A phenylalanine on a loop, with acidic residues just before it and an isoleucine just after, is the landmark of this site. The target is the FKBP-type PPIase domain of trigger factor from Oleidesulfovibrio alaskensis, and the binder is a helical miniprotein of 92 residues. All structures and binding effects here are computed estimates that only experiments could confirm.

Target sequence: GEIAVLDFAAYENGEPIAGVAADNFELNLGGNQALVDFEELVKRAVPGEATEGDVTFPEDFINPEFAGKTVTMKVTVHAVKERKLP

Starting binder: GLQDILNAMLELRAKAEAFKKNGDTDVKKISAVIENAASKFAKVFKENEDKPEFGLLRFQMTLFVQSLRGKVNSPGKELLDFILESIKRFQQ

The predicted pose of the binder on its target:
């Protein structure tokens, strides 16, 4: 599989949402390891360019502040690497 | 299982919000809460690493812990960053 190394930040009404941001997050692509909308956003991103899209948190999301919310997520993919263990 | 993880995360969130609202800068108190959470997260990762839903769980935990970073003081942020590095890498 492939691993994307990326930064992301979420916004609501043009304002950054505290705590919905990460630097150098590693995402294993194609493994259902993120919200569907987020993974689709990452898949269409061009490395080095900021890409944005709407991401909807599920109603049962672990942090109730975000459950059921739709936010604008901005993603910058820095690299895509292959996961090779041996 | 998953409900235990959810309960632990909600408890950590409540304590982080209390630290922020009260202006608590007691590094030892903040560190103890975060380290206790880290131990629970490590146990959860180990117990669930073989399950199909583990990837989504790791992602949700990453966003959850990241959201707490804004609710603690700078020493707390540093500790959360150590936890986040472990959570953000798959197969840690």
């Amino acid at each position: 599989g492939e691993i994307a190394v990326l930064d992301f930040a979420a916004y609501e009404n043009g304002e950054p949402i505290a705590g919905v941001a990460a630097d150098n997050f590693e995402l294993n692509l194609g493994g259902n390891q993120a919200l569907v909308d987020f993974e689709e956003l990452v898949k269409r991103a061009v490395p080095g360019e900021a890409t944005e899209g709407d991401v909807t948190f599920p109603e049962d999301f672990i942090n109730p502040e975000f459950a059921g919310k739709t936010v604008t997520m901005k993603v910058t993919v820095h690299a895509v690497k292959e996961r090779k263990l041996p | 299982g998953l409900q235990d993880i959810l309960n632990a995360m909600l408890e950590l969130r409540a304590k982080a919000e209390a630290f922020k609202k009260n202006g608590d800068t007691d590094v030892k108190k903040i560190s103890a809460v975060i380290e206790n959470a880290a131990s629970k997260f490590a146990k959860v990762f180990k117990e669930n690493e073989d399950k199909p839903e583990f990837g989504l769980l790791r992602f949700q935990m990453t966003l959850f812990v990241q959201s707490l970073r804004g609710k603690v003081n700078s020493p707390g942020k540093e500790l959360l960053d150590f936890i986040l590095e472990s959570i953000k890498r798959f197969q840690q």

That phenylalanine is target F61. Replacements are always in the binder, and each mutant is compared with its parent, the best design so far.

## Mutant 1: F59I+F64P+K88T+Q91F

Two phenylalanines in helix 3 and two polar residues in helix 4 change. Their original contacts are unknown, since the starting binder cannot be placed reliably on the target. The mutant is a poorer predicted binder, and its placement is also uncertain. Proline inside a helix is a plausible liability, but no single replacement can be blamed.

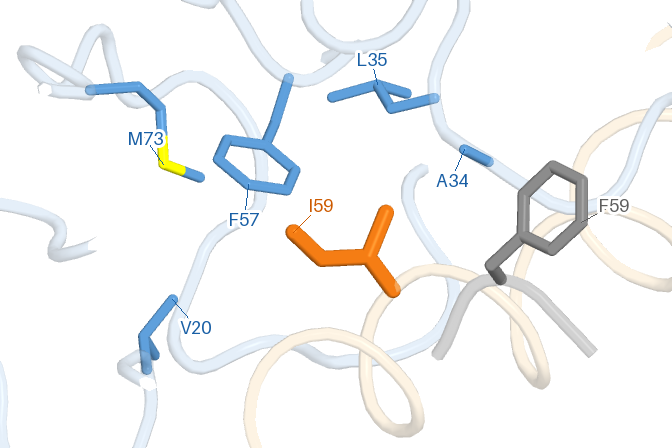
F59I is shown with the old side chain in gray, the new one in orange, and target V20, A34, L35, F57 and M73 in blue. Here and below, any dashes link polar atoms that lie close in one sampled model; the discussion ignores those that don't recur across predictions.

## Mutant 2: L6M+R58K+L63R+Q66D

Two conservative replacements accompany new charges at positions 63 and 66 of helix 3, again with no known contacts to start from. The set is predicted to be harmful. No reliable binding mode emerges to explain why.

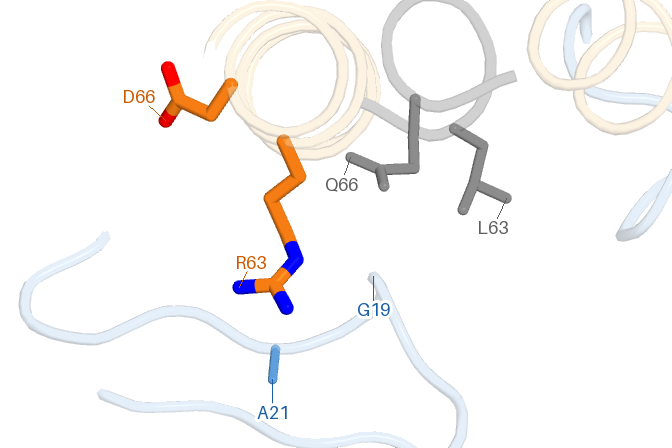
L63R+Q66D is shown beside target G19 and A21.

## Mutant 3: G55L+L56I+Q60L+F64Q

Helix 3, still without assigned partners, gains leucines at 55 and 60, a branched isoleucine at 56 and a polar residue at 64. This is expected to reduce affinity. The complex remains too uncertain to interpret, and the starting design stays the parent.

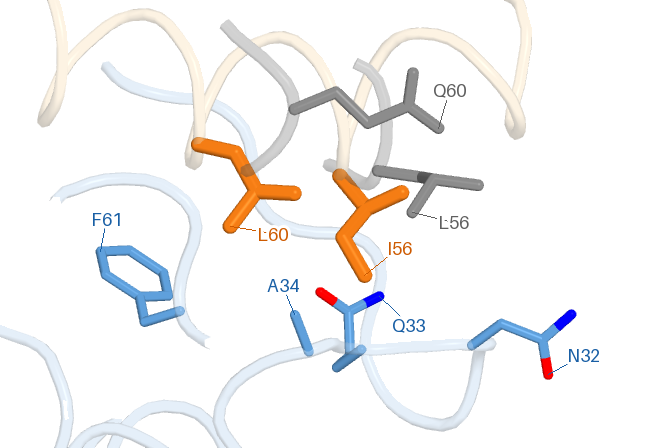
L56I+Q60L is shown with target N32, Q33, A34 and F61.

## Mutant 4: A18V+L63F+Q66L+L68M

Helix 3 receives an aromatic ring at 63, a leucine at 66 and a methionine at 68, while helix 1 gains a valine. None of the old residues has a known partner. The mutant is a far better predicted binder and becomes the parent.

There is now a defined interface. Binder F63 nestles among target F8, V20, F57, F61, F66 and M73, and its backbone hydrogen-bonds to target N63. One turn along, binder L66 lies against target F8, V20 and A21. Binder V18 and M68 make no lasting contact. Burial of this hydrophobic pocket and its rim probably drives the gain, although all four replacements arrive together.

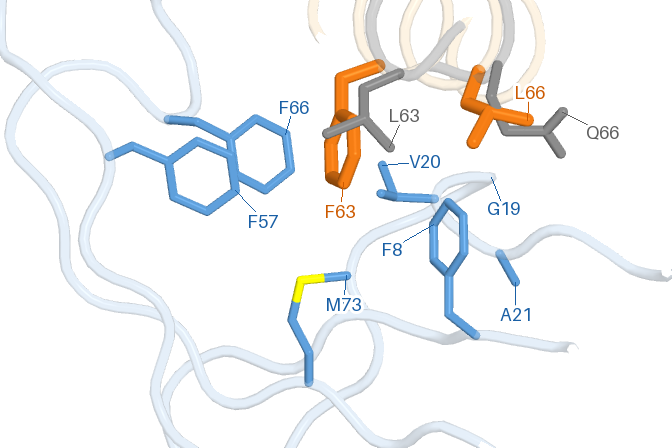
L63F+Q66L is shown with target F8, G19, V20, A21, F57, F66 and M73.

## Mutant 5: A14S

This adds a hydroxyl to a helix 1 alanine that has no regular contact with the target. The modelled interaction gets much weaker. The serine makes no contact either, but binder F82 leaves target N63 and P64, while binder L6 and F64 pick up target I62 and N63, respectively. Serine is more polar and a poorer helix former, so it may act by disturbing the bundle.

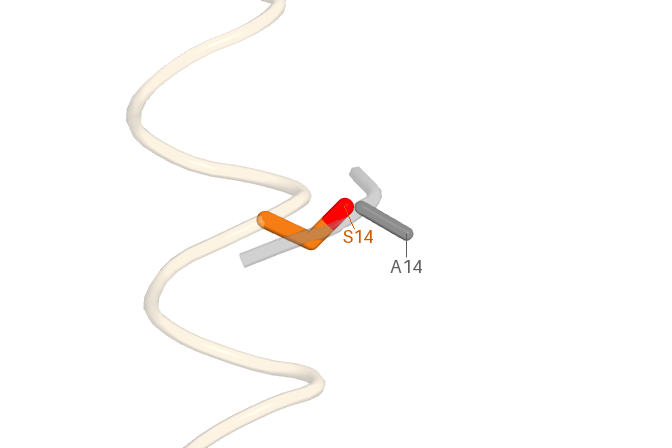
A14S is shown with no target residue close enough to draw.

## Mutant 6: F41I

Binder F41 lies in helix 2, off the interface. Replacing it with isoleucine is predicted to be very damaging. The new residue also stays clear of the target, yet binder F82 again loses target N63 and P64, and binder L6 and F64 gain the same partners as in mutant 5. The ring may support the helix arrangement that presents the binding face.

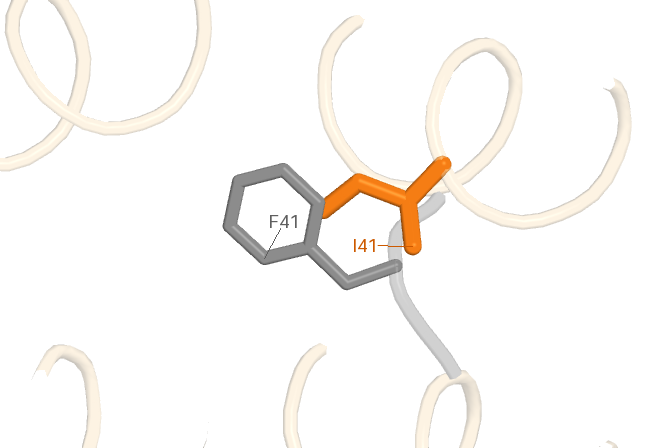
F41I is shown without target residues, none being nearby.

## Mutant 7: D50F+P52Q+M61W+L66V

In the parent, loop residue D50 grazes target L85. In helix 3, the P52 backbone hydrogen-bonds to target Q33, M61 brushes target I62, and L66 covers target F8, V20 and A21. The mutant is a much poorer predicted binder.

Binder F50 now meets target P86 and W61 rests on target I62, but Q52 has no stable partner. The shorter V66 trades target F8 for G19, and binder R89 loses its hydrogen bond to the target I62 backbone. The added bulk apparently cannot offset such losses, though the cause is not isolated.

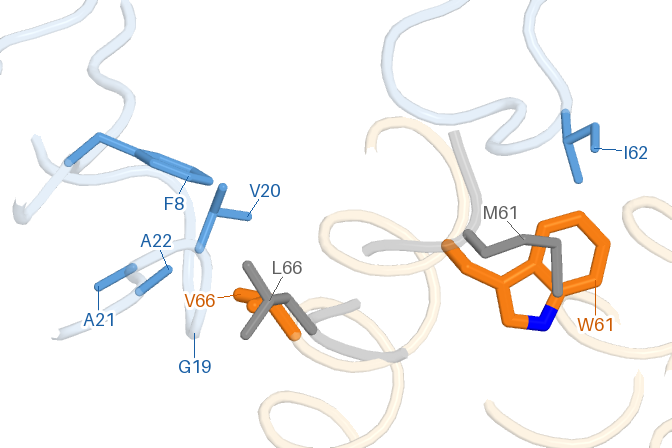
L66V+M61W is shown with target F8, G19, V20, A21, A22 and I62.

## Mutant 8: L56S+R58K+F63L+F82H

All four positions are at the interface. Binder L56 touches target A34, R58 lies on target F25 and bonds to the E26 backbone, F63 fills the pocket, and F82 in helix 4 covers target N63 and P64. The replacements are expected to reduce affinity sharply.

Binder K58 keeps the arginine's contacts, whereas S56 hardly reaches target A34 and H82 retains only target P64. Binder L63 still touches target F8, F57 and F61 but misses V20, F66 and M73. Thinner hydrophobic packing at several places is the likely cost.

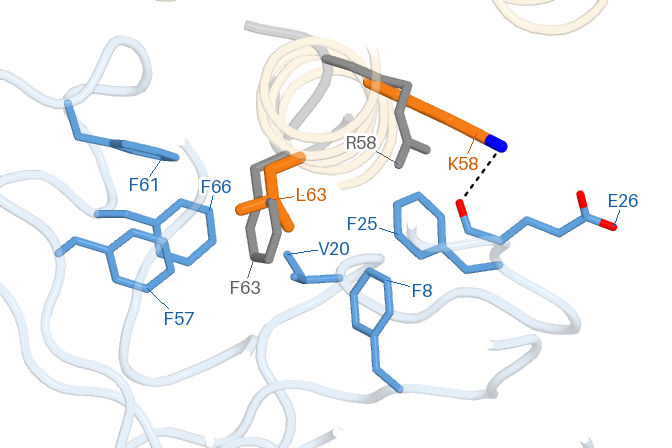
F63L+R58K is shown with target F8, V20, F25, E26, F57, F61 and F66.

## Mutant 9: S67T+F82N+S86L+R89W

These residues face the target loop around F61. Binder S67 hydrogen-bonds to target N63 and E65, F82 covers target N63 and P64, and S86 skims the loop. Binder R89 bonds to the backbone of target E59, F61 and I62 while lying against I62 and P64. The combination is predicted to be very harmful.

Binder T67 keeps only the bond to target N63, N82 disengages, and L86 and W89 both settle on target I62. Binder Q60 also loses its bond to the target I62 backbone. Arginine is well suited to backbone carbonyls, and extra hydrophobic contact probably cannot replace that network.

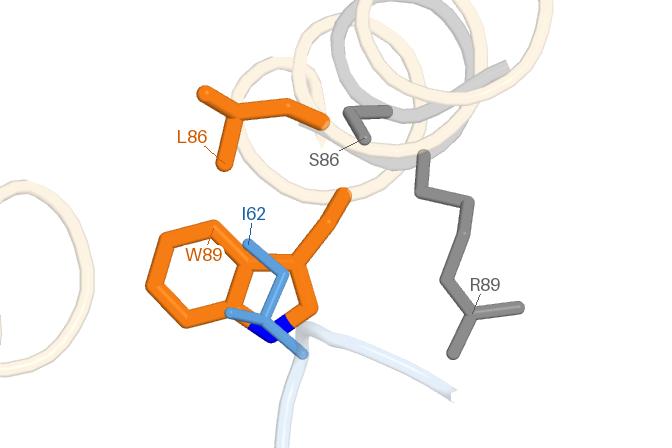
R89W+S86L is shown next to target I62.

## Mutant 10: A42D

A negative charge replaces a helix 2 alanine that does not engage the target. The change is predicted to be tolerated, with about the same result as the parent. The aspartate finds no target partner and presumably has access to solvent. It is not carried forward.

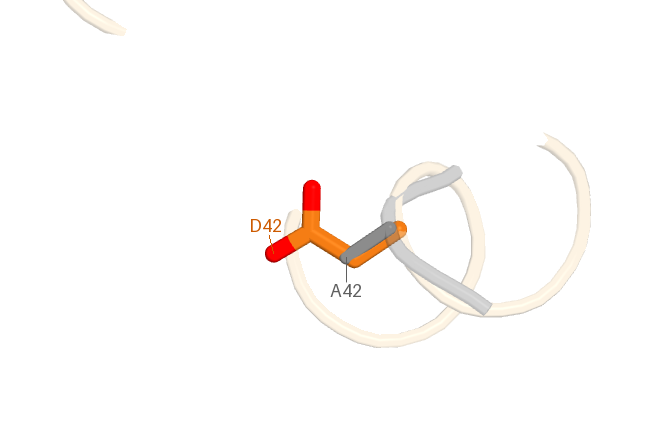
A42D is shown with no target residue in range.

## Mutant 11: K20F

Binder K20, in helix 1, has no persistent target contact. With phenylalanine there, the modelled interaction gets much stronger, and this mutant becomes the parent.

The contacts do not explain the gain: F20 stays off the target, and the only change is loss of the bond from the binder P52 backbone to target Q33. Better packing within the binder is one possibility.

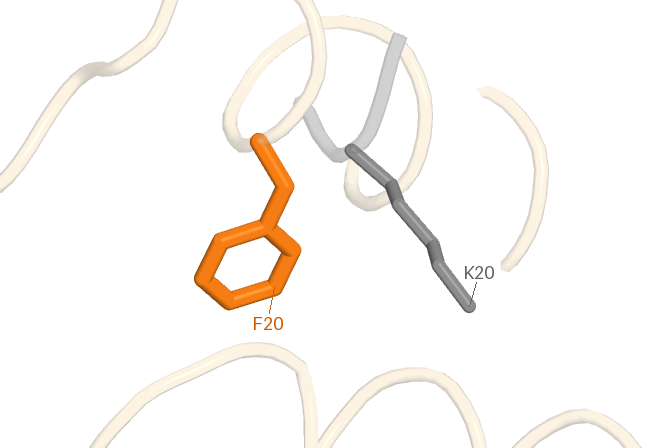
K20F is shown with no target residue near enough to include.

## Mutant 12: G70D

Binder G70, in helix 3, lightly touches target A18 and G19. Aspartate here is predicted to be highly damaging. It presses on target G19 and the binder shifts: its R13 reaches target D60 and I62, while its F82 and E85 come off target P64. There is probably too little room for a charged side chain where the helix passes this loop.

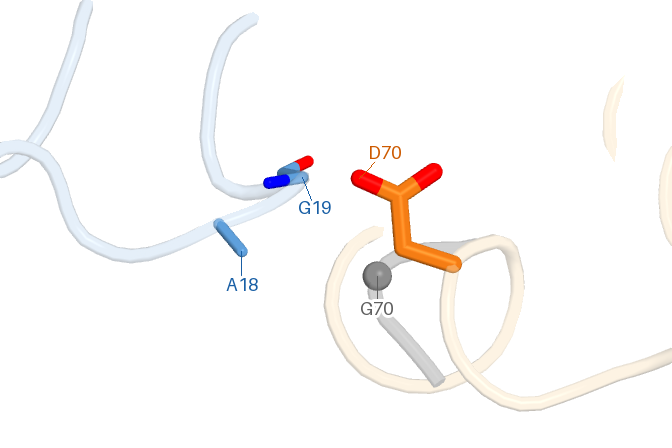
G70D is shown beside target A18 and G19.

## Mutant 13: Q60K

Binder Q60, in helix 3, lies against target F61 and I62 and hydrogen-bonds to the I62 backbone. The lysine mutant is a far poorer predicted binder and can no longer be placed reliably. A neutral amide can both donate and accept hydrogen bonds, while lysine only donates and brings a charge next to hydrophobic groups, which may account for the loss.

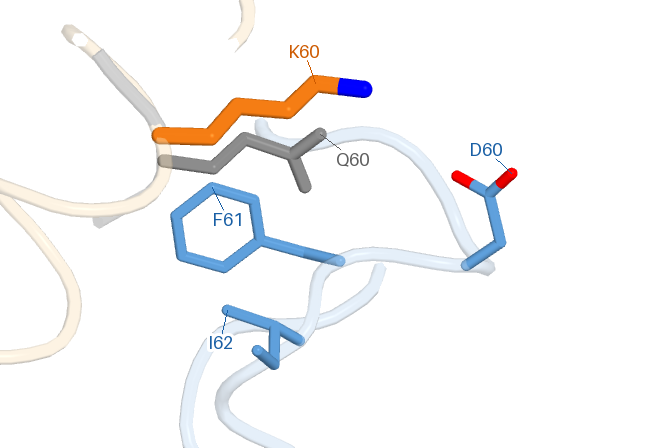
Q60K is shown with target D60, F61 and I62.

## Mutant 14: F63A

This removes the ring that sits among target F8, V20, F57, F61, F66 and M73. It is expected to reduce affinity greatly. No dependable binding mode remains, most likely because a methyl group leaves the pocket empty. As a lone replacement, it supports the role for binder F63 suggested by mutants 4 and 8.

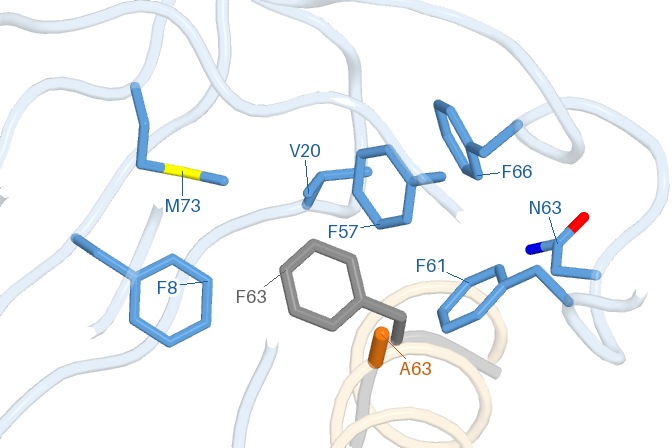
F63A is shown with target F8, V20, F57, F61, N63, F66 and M73.

## Mutant 15: A16M+V18E+K28E+E85K

Binder A16 and V18 in helix 1 and K28 in helix 2 lie off the interface, while E85 in helix 4 rests on target P64. The set is predicted to be harmless but offers no clear gain, so the parent stays. Binder K85 only grazes target P64, and the others remain out of contact. This suggests that neither the packing at 85 nor the valine from mutant 4 is essential.

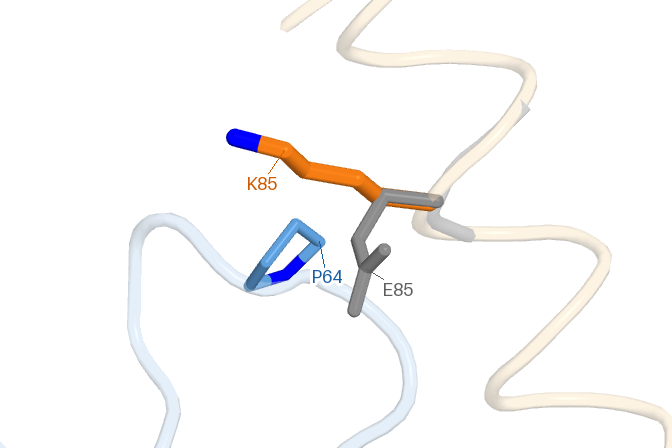
E85K is shown next to target P64.

## Mutant 16: P52V

Binder P52, at the start of helix 3, makes only glancing contact with target Q33. With valine, the modelled interaction gets far weaker and the binder's placement becomes uncertain. So slight a contact hardly explains this. Proline often suits the first turn of a helix, and here it may set the geometry of the main binding helix.

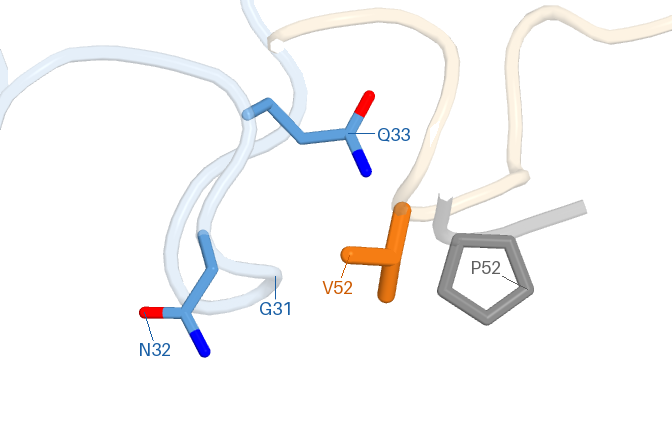
P52V is shown with target G31, N32 and Q33.

## What the predictions favor

The best design is mutant 11, which carries A18V+K20F+L63F+Q66L+L68M and is a far better predicted binder than the start.

Final binder: GLQDILNAMLELRAKAEVFFKNGDTDVKKISAVIENAASKFAKVFKENEDKPEFGLLRFQMTFFVLSMRGKVNSPGKELLDFILESIKRFQQ

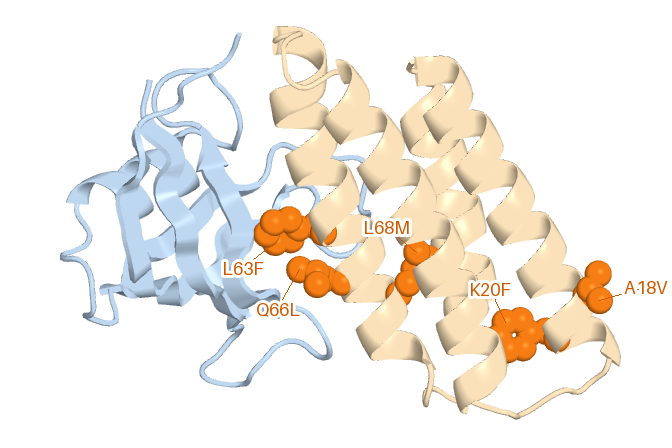
The final complex has the target in pale blue, the binder in pale orange, and side chains that differ from the start as orange spheres.

The predictions favor a helix that puts a large aromatic side chain, binder F63, into the target's phenylalanine-rich pocket. Hydrophobic neighbors extend the patch: binder L66 covers target F8, V20 and A21, binder F59 meets target A34, L35, F38 and F61, and binder L56 touches target A34. Binder R58 and T62 lie on target F25.

Around that core, the models favor polar groups matched to the target loop from E59 to E65. Binder Q60 and R89 bond to its backbone, S67 bonds to target N63 and E65, and K71 forms a salt bridge with target E65, while binder F82 and F90 add aromatic packing. Of all these interface residues, only Q60 and F63 are tested alone.

The predictions argue against shrinking binder F63, putting lysine at 60 or aspartate at 70, and trading the loop's hydrogen bonds for hydrophobic bulk. They also favor keeping binder A14, F20, F41 and P52, which touch the target little or not at all and probably help hold the binding face in shape.